# Shaping a nanobody against Gallibacterium N(4)-acetylcytidine amidohydrolase

The target, N(4)-acetylcytidine amidohydrolase: MKEITFYQCFRENILNGSKTITIRDDSEKDFKIGSIIDVFTFEQHQWFAKIKILAVTPIQFSQLTEMHAQQENMTLTELKQVIRQIYPNVEQLFVIHYQLVSTDGVNER

The starting nanobody: QLQLVESGGGLVQAGGSMRLSCAASGTITPLPMGWHRQAPGKQRELVARILAGSTDFDDSVKGRFTISRDNTKNTVYLQMNSLKVEDTAVYYCAAEVFKRGERLTIEKYWGQGTQVTVSS

The two are predicted to dock like this:
Amino acid sequence: MKEITFYQCFRENILNGSKTITIRDDSEKDFKIGSIIDVFTFEQHQWFAKIKILAVTPIQFSQLTEMHAQQENMTLTELKQVIRQIYPNVEQLFVIHYQLVSTDGVNER
Amino acid sequence: QLQLVESGGGLVQAGGSMRLSCAASGTITPLPMGWHRQAPGKQRELVARILAGSTDFDDSVKGRFTISRDNTKNTVYLQMNSLKVEDTAVYYCAAEVFKRGERLTIEKYWGQGTQVTVSS
């Protein structure tokens, strides 16, 4: 995969480092570790960053922890409910760890 | 069907403060929630949005407005401080729900709006 989208509310948290993972289903698991990918808003497909993929780790929904929630900038209750709103029947998820690489949009939007 | 009811609007002097509330008929915890406004003769514009603890603001209101939510009451608040005449508008609460079909889309649910009038 060469790109990823995030909800626009998460943009500031991605740029300031308070959100360092994303949790996706099977359809978005195929990122190559070490690849640099373009980041867009989900709503408008507006580019705002490049990230480097550090790891893609499988996890069951029942195995989500407070640490995952902190890395998502949420409470664990909120994280589970957000995931169920997006993925209502999915048990097998994937934790994508990433590092911000380029943010030319932060100072020049 | 999710229903949203705004309250707290009215008349306020410039420099003043006002708090809007949006009560939802069901759980809002997993939903992006927001406030939009529409001034006379203008398009509806985003004011503020919140998902969990993450927020997003229009530049014209940054530092003056805050948004919060109480998930136990299914309520979202917009705290408006240092109000200006240009903040005069109808303010609408919105909830966003992901819908899965052949592709992922967002359906928006809107309240009926509450008038905010800022006098000089």

Numbering runs sequentially along each chain, not by an antibody scheme. The binder's CDR1 loop lies against a target helix carrying E78, Q81, V82, Q85 and I86. CDR2 covers the target's Y7 and the helical residues Q8, C9, F10 and N13, while CDR3 reaches its Y7, F42 and I86. All the effects described here are computed from the interfaces of predicted structures, not measured.

## CDR3 and the target helix around Q85

What happens with F98L in the binder's CDR3? The modelled interaction gets stronger. Phenylalanine rests against the target's Y7, F42, Q85 and I86, whereas leucine keeps only F42 and I86. The binder's R100 also leaves target Y87, and its I106 leaves target Y7. Lost contacts do not explain a gain, though a smaller hydrophobic side chain may fit more comfortably. F98L is carried forward.

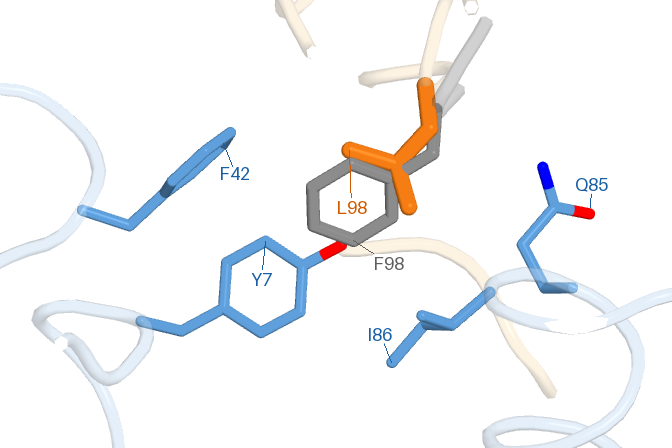
F98L is shown with target Y7, F42, Q85 and I86, with the old side chain gray, the new one orange and the target's residues blue. Here and below, any dashes link polar atoms that lie close in one sampled model; some don't hold up in repeat predictions, and the text doesn't count them.

How does the binder fare with P30Y in CDR1 and L51V in CDR2? Its modelled interaction becomes far weaker, and it can no longer be placed reliably on the target. Beforehand, P30 lies on target Q81, V82 and Q85, and L51 on target Y7, C9 and F10. Both patches change at once, so this trial cannot assign the loss to either edit.

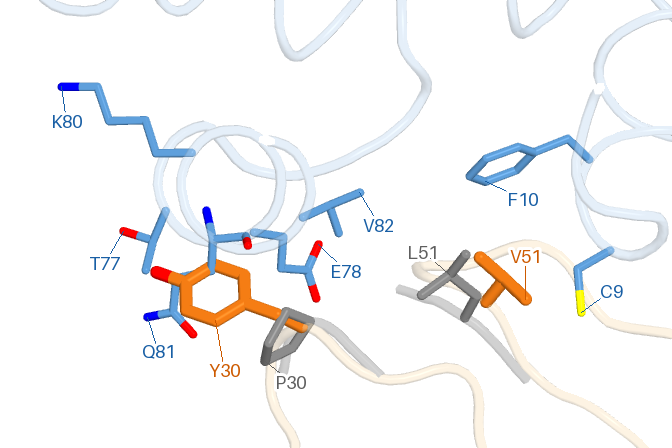
P30Y and L51V are laid onto the earlier design's pose, near target residues including C9, F10, E78, Q81 and V82.

What does P30Q do on its own? It greatly weakens the modelled interaction. Proline's packing against target Q81, V82 and Q85 gives way to an uncertain binding arrangement. Proline is compact and restricts the backbone, so a longer, flexible glutamine may cost CDR1 the shape that fits this helix.

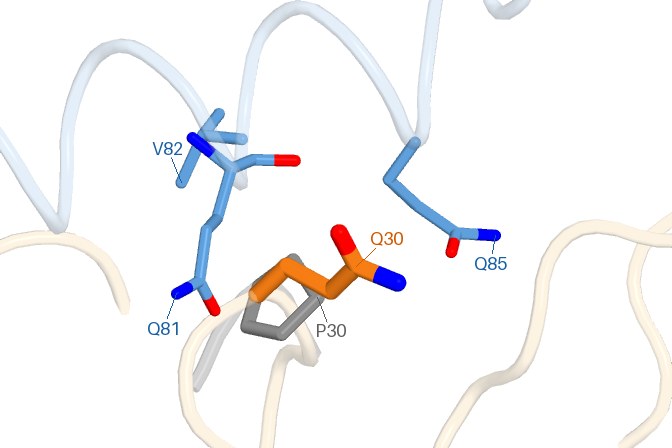
P30Q is overlaid on the earlier pose beside target Q81, V82 and Q85.

What follows from A52Y in the binder's CDR2? The modelled interaction is much weaker. Alanine sits against target M74 and E78, while tyrosine keeps E78, leaves M74 and reaches Q81 and V82. The binder's T29 loses target E78 and Q81, and its P30 loses Q81 too, suggesting that the ring crowds CDR1 off the helix. New contacts elsewhere, including a salt bridge from binder R100 to target D25, do not compensate.

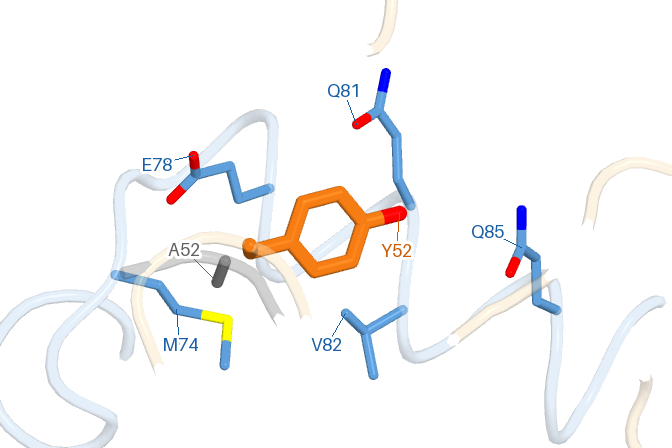
A52Y is shown with target M74, E78, Q81, V82 and Q85.

## The surface around target Y7, C9 and F42

How do I50V and D56G act together in CDR2? They leave the modelled interaction far weaker, with no dependable placement of the binder. Before the edits, I50 only grazes target C9, while D56 lies against C9 and hydrogen-bonds to target Q8. Glycine removes that side chain and loosens the backbone, and valine may alter the loop's support. Either could be responsible.

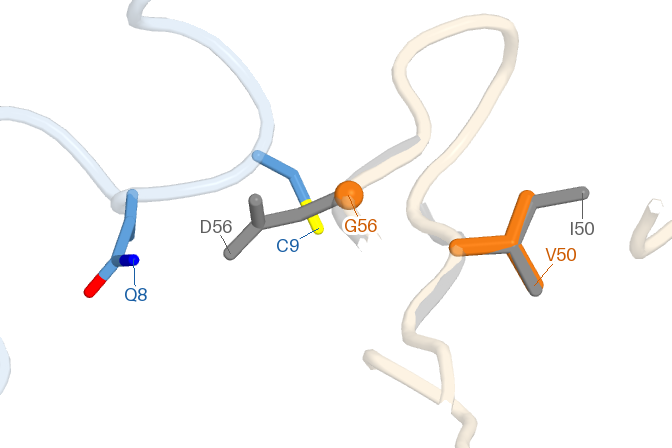
D56G and I50V are laid onto the earlier pose next to target Q8 and C9.

What is the effect of R100Y in CDR3? The modelled interaction weakens sharply. Arginine leans on target I86 and hydrogen-bonds to its backbone, but with tyrosine the prediction settles on no clear complex. A rigid ring probably cannot reproduce the reach and hydrogen-bonding geometry of arginine.

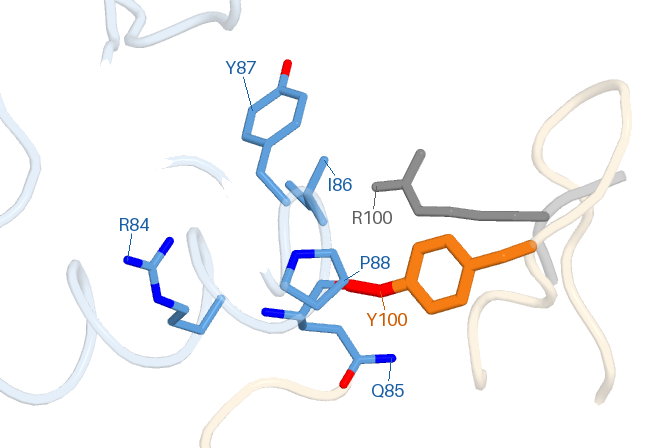
R100Y is shown with target R84, Q85, I86, Y87 and P88.

And I106M, farther along CDR3? The modelled interaction stays about the same. Isoleucine touches target F42 and E43, and methionine touches Y7 and F42. The binder's L98 and R100 pick up target Q85 and P88 respectively, while its P32 and D56 lose their packing on Y7 and C9. These exchanges seem to balance, and the best design so far keeps I106.

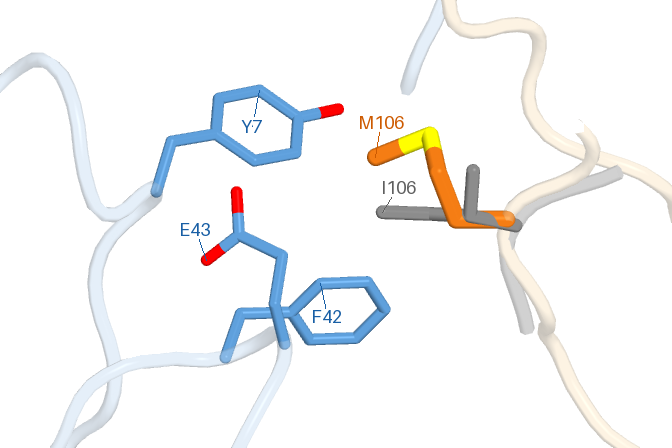
I106M appears beside target Y7, F42 and E43.

What comes of L51I in CDR2? A much weaker modelled interaction results. Both isomers meet target Y7, C9 and F10, so their partners alone do not explain it. Elsewhere, binder T29 loses target E78 and binder P32 loses target Y7, although the binder's R49 and L98 gain packing. Isoleucine branches closer to the backbone, which may shift how the loops sit.

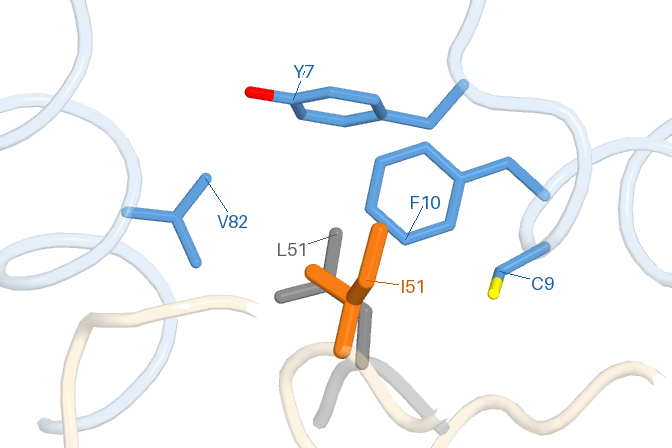
L51I is shown among target Y7, C9, F10 and V82.

What if the binder takes P30Y together with S54V? The modelled interaction gets far weaker, and the binder's position becomes uncertain. The pair replaces the proline on target Q81, V82 and Q85, and a CDR2 serine that touches target C9 and F10 and hydrogen-bonds to N13. Valine's side chain cannot make that bond. Its share of the loss is unknown, however, since every variant so far that replaces P30 fares as badly.

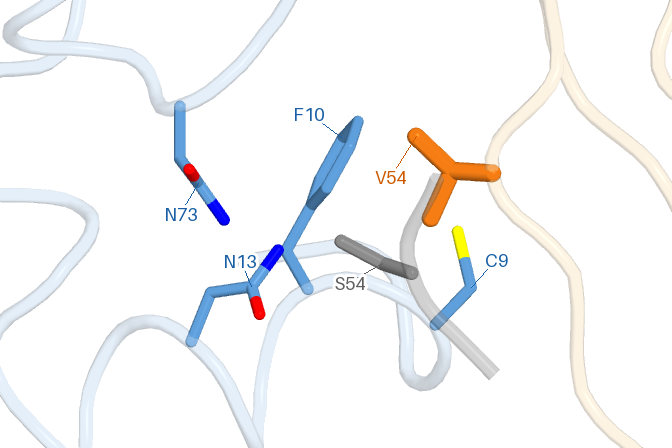
S54V is overlaid on the binding site with target C9, F10, N13 and N73.

How does the binder respond to I50L alone? The modelled interaction is greatly weakened, and no trustworthy complex emerges. Since I50 only brushes target C9, direct contact offers little explanation. This residue may instead brace CDR2 and position its neighbours R49 and L51, which would also fit the earlier result with I50V and D56G.

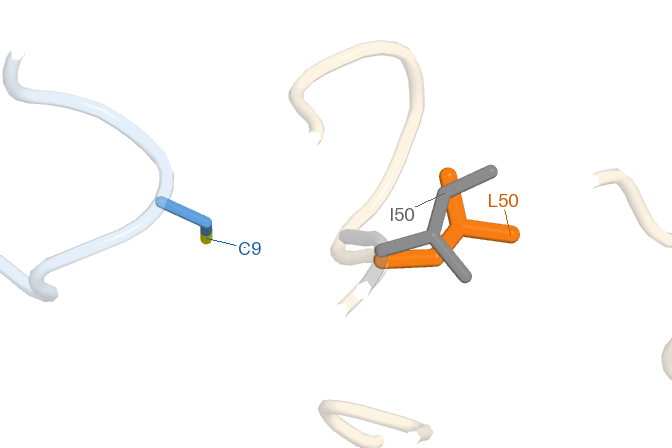
I50L is shown near target C9.

What do V97I and L98F do in CDR3? Together they weaken the modelled interaction. Position 97 skims target Q85 with either side chain. Phenylalanine at 98 adds target Y7 and Q85 to leucine's F42 and I86, and binder I106 regains Y7. The result agrees with the first trial's preference for leucine, although V97I may contribute. The best design so far still carries only F98L.

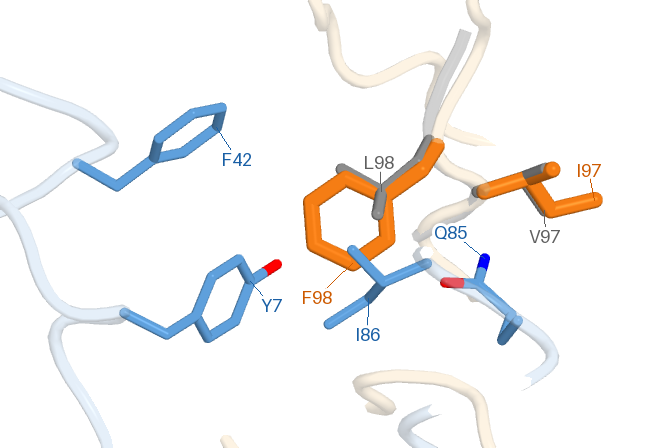
L98F and V97I appear with target Y7, F42, Q85 and I86.

## CDR2 and CDR1 between the target helices

Where does G53R in CDR2 lead? To a stronger modelled interaction. Glycine has no consistent target partner, whereas arginine lightly touches target N73, M74, T75 and E78. Binder R100 also gains packing on target P88. Arginine's contacts are faint, but a positive charge near the acidic E78 plausibly helps. G53R joins F98L in the best design so far.

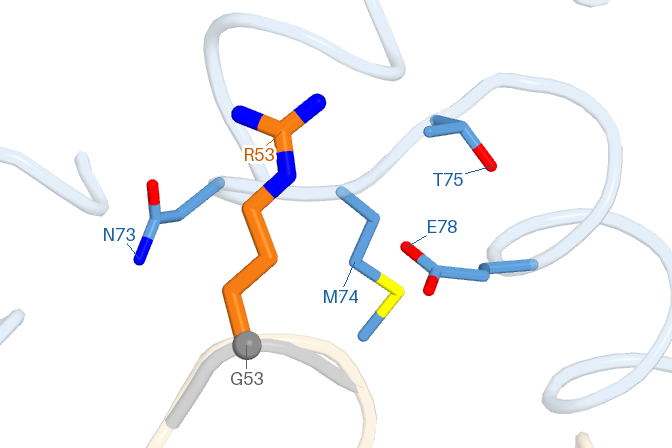
G53R is shown with target N73, M74, T75 and E78.

What happens when this design takes L51V alone? The modelled interaction becomes much weaker. Leucine nestles against target Y7, C9 and F10, while the valine variant cannot be positioned with confidence. Valine is shorter and, like isoleucine, branches next to the backbone. Both results suggest that this patch needs leucine's shape as well as its hydrophobicity.

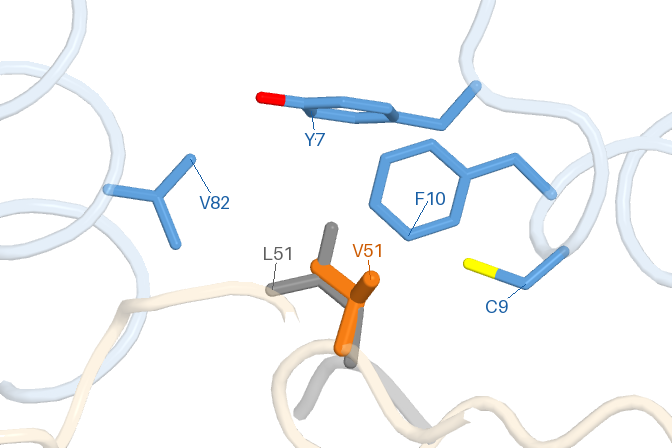
L51V appears beside target Y7, C9, F10 and V82.

How do T29S and P32V play out in CDR1? The modelled interaction strengthens. Threonine rests on target Q81, whereas serine hydrogen-bonds to target Q85 through both side chain and backbone, and binder P30 adds a backbone bond to Q85. Valine gives up proline's contact with target Y7, and the binder's R49 and L98 lose target C9 and F42 respectively. The new bonds may outweigh the lost packing, but neither edit can be credited alone. Both are carried forward.

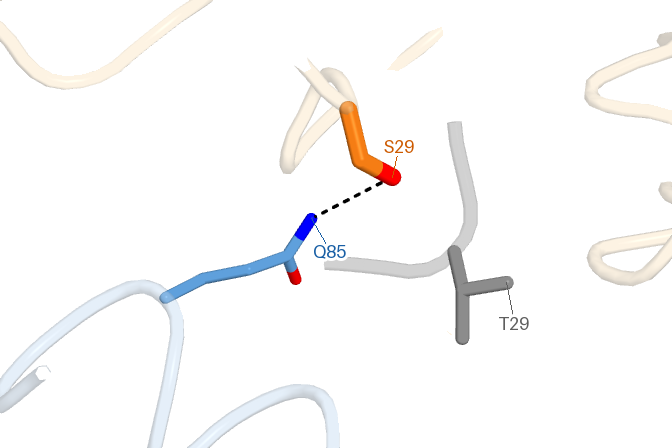
T29S is shown at target Q85, with the old binder laid onto the new pose.

What about S29H at the same CDR1 site? The modelled interaction is essentially unchanged. Histidine keeps the backbone hydrogen bond to target Q85, while its side chain bonds to target Q81 instead of Q85. One glutamine apparently serves about as well as the other. The best design so far keeps S29.

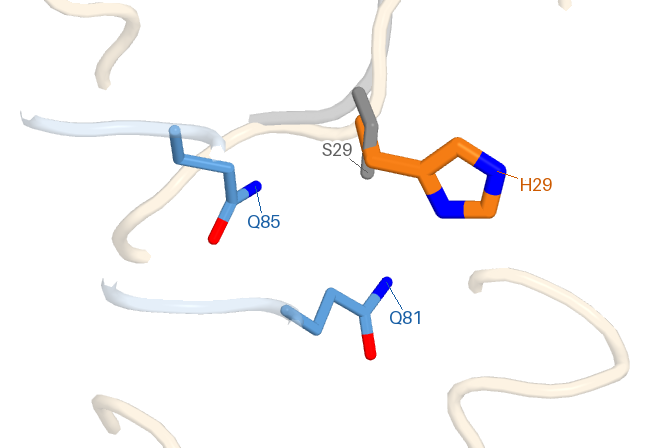
S29H is shown with target Q81 and Q85.

## CDR2 around target C9, N13 and E43

What does S54L bring to CDR2? It makes the modelled interaction far weaker. Leucine still touches target C9 and F10 but loses serine's hydrogen bond to N13. Binder S29 also loses its side-chain bond to target Q85, and the binder's framework K62 loses a salt bridge to target E12. A small polar residue seems to suit this spot, and extra bulk may displace the binder.

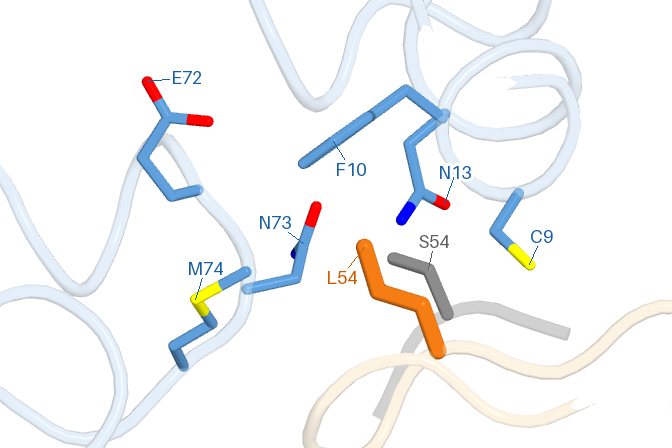
S54L appears among target C9, F10, N13, E72, N73 and M74.

How does the binder fare with F57Y, also in CDR2? Its modelled interaction holds roughly level. Neither ring stays in contact with the target, which probably explains why the added hydroxyl matters little. Binder R49 gains packing on target C9 without a clear benefit, and F57 stays.

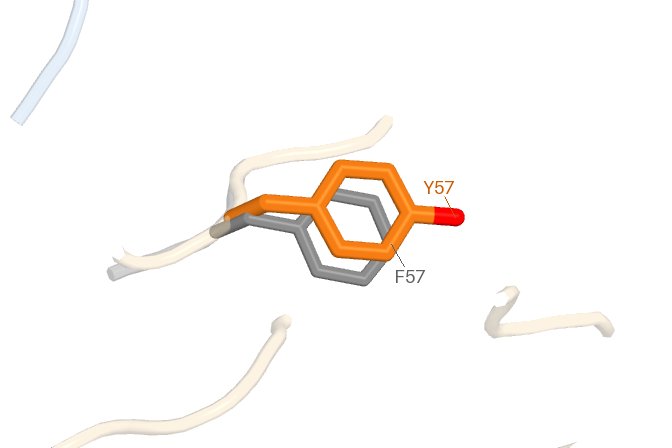
F57Y is shown with no target residue close enough to be drawn.

What is the result of R49K in CDR2? There is little change in the modelled interaction. Lysine preserves arginine's salt bridge with target E43 and also touches target C9. The shared positive charge appears to matter more than the shape of the group carrying it. R49 is retained.

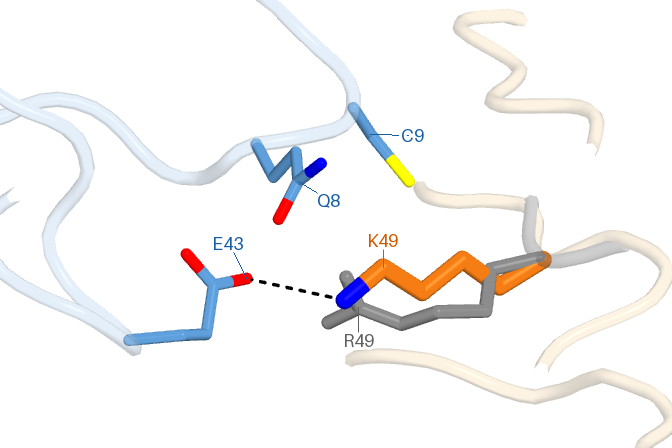
R49K is shown with target Q8, C9 and E43.

## The whole interface

The best design overall carries T29S, P32V, G53R and F98L. Its modelled interaction is far stronger than that of the starting nanobody, and its interface is predicted with confidence. In this complex, binder R53 lies against target N73 and forms a salt bridge with E78, while binder L98 rests on target Y7 and I86.

Its sequence: QLQLVESGGGLVQAGGSMRLSCAASGTISPLVMGWHRQAPGKQRELVARILARSTDFDDSVKGRFTISRDNTKNTVYLQMNSLKVEDTAVYYCAAEVLKRGERLTIEKYWGQGTQVTVSS

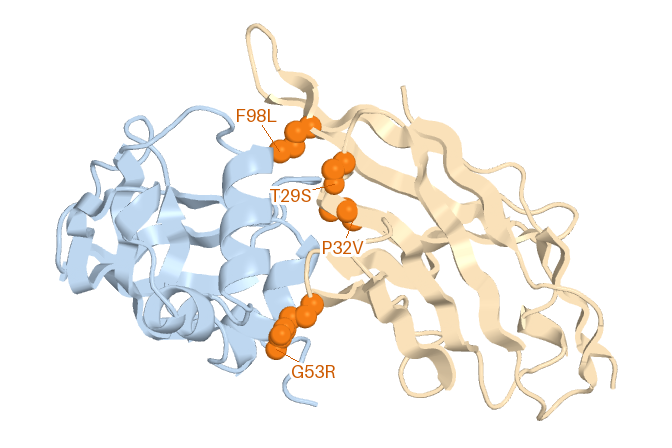
The whole final complex is shown with the target pale blue, the binder pale orange and the side chains that differ from the start as orange spheres.

At the target's Y7, C9 and F10 patch, the predictions favor a closely fitted CDR2, with leucine at binder position 51 and isoleucine beside it at 50. They also favor small residues nearby: alanine at 52 against target M74 and E78, and serine at 54 to hydrogen-bond with target N13. Positive charges suit the surrounding acidic residues, with arginine or lysine at binder position 49 facing target E43, arginine at 53 facing E78, and lysine at 62 facing E12.

Along the target helix bearing Q85 and I86, the predictions favor proline at binder position 30 and a hydrogen-bonding serine or histidine at 29, both seen only alongside valine at 32. In CDR3 they prefer leucine to phenylalanine at 98, and arginine at 100 to reach the backbone of target I86. Either isoleucine or methionine at 106 can cover target F42.

The predictions argue against tyrosine at binder positions 52 or 100, leucine at 54, replacing P30, and even conservative hydrophobic swaps at 50 and 51. On this target they favor side chains of fitting shape, with well-placed hydrogen bonds and charges, over ones that simply touch more of the surface.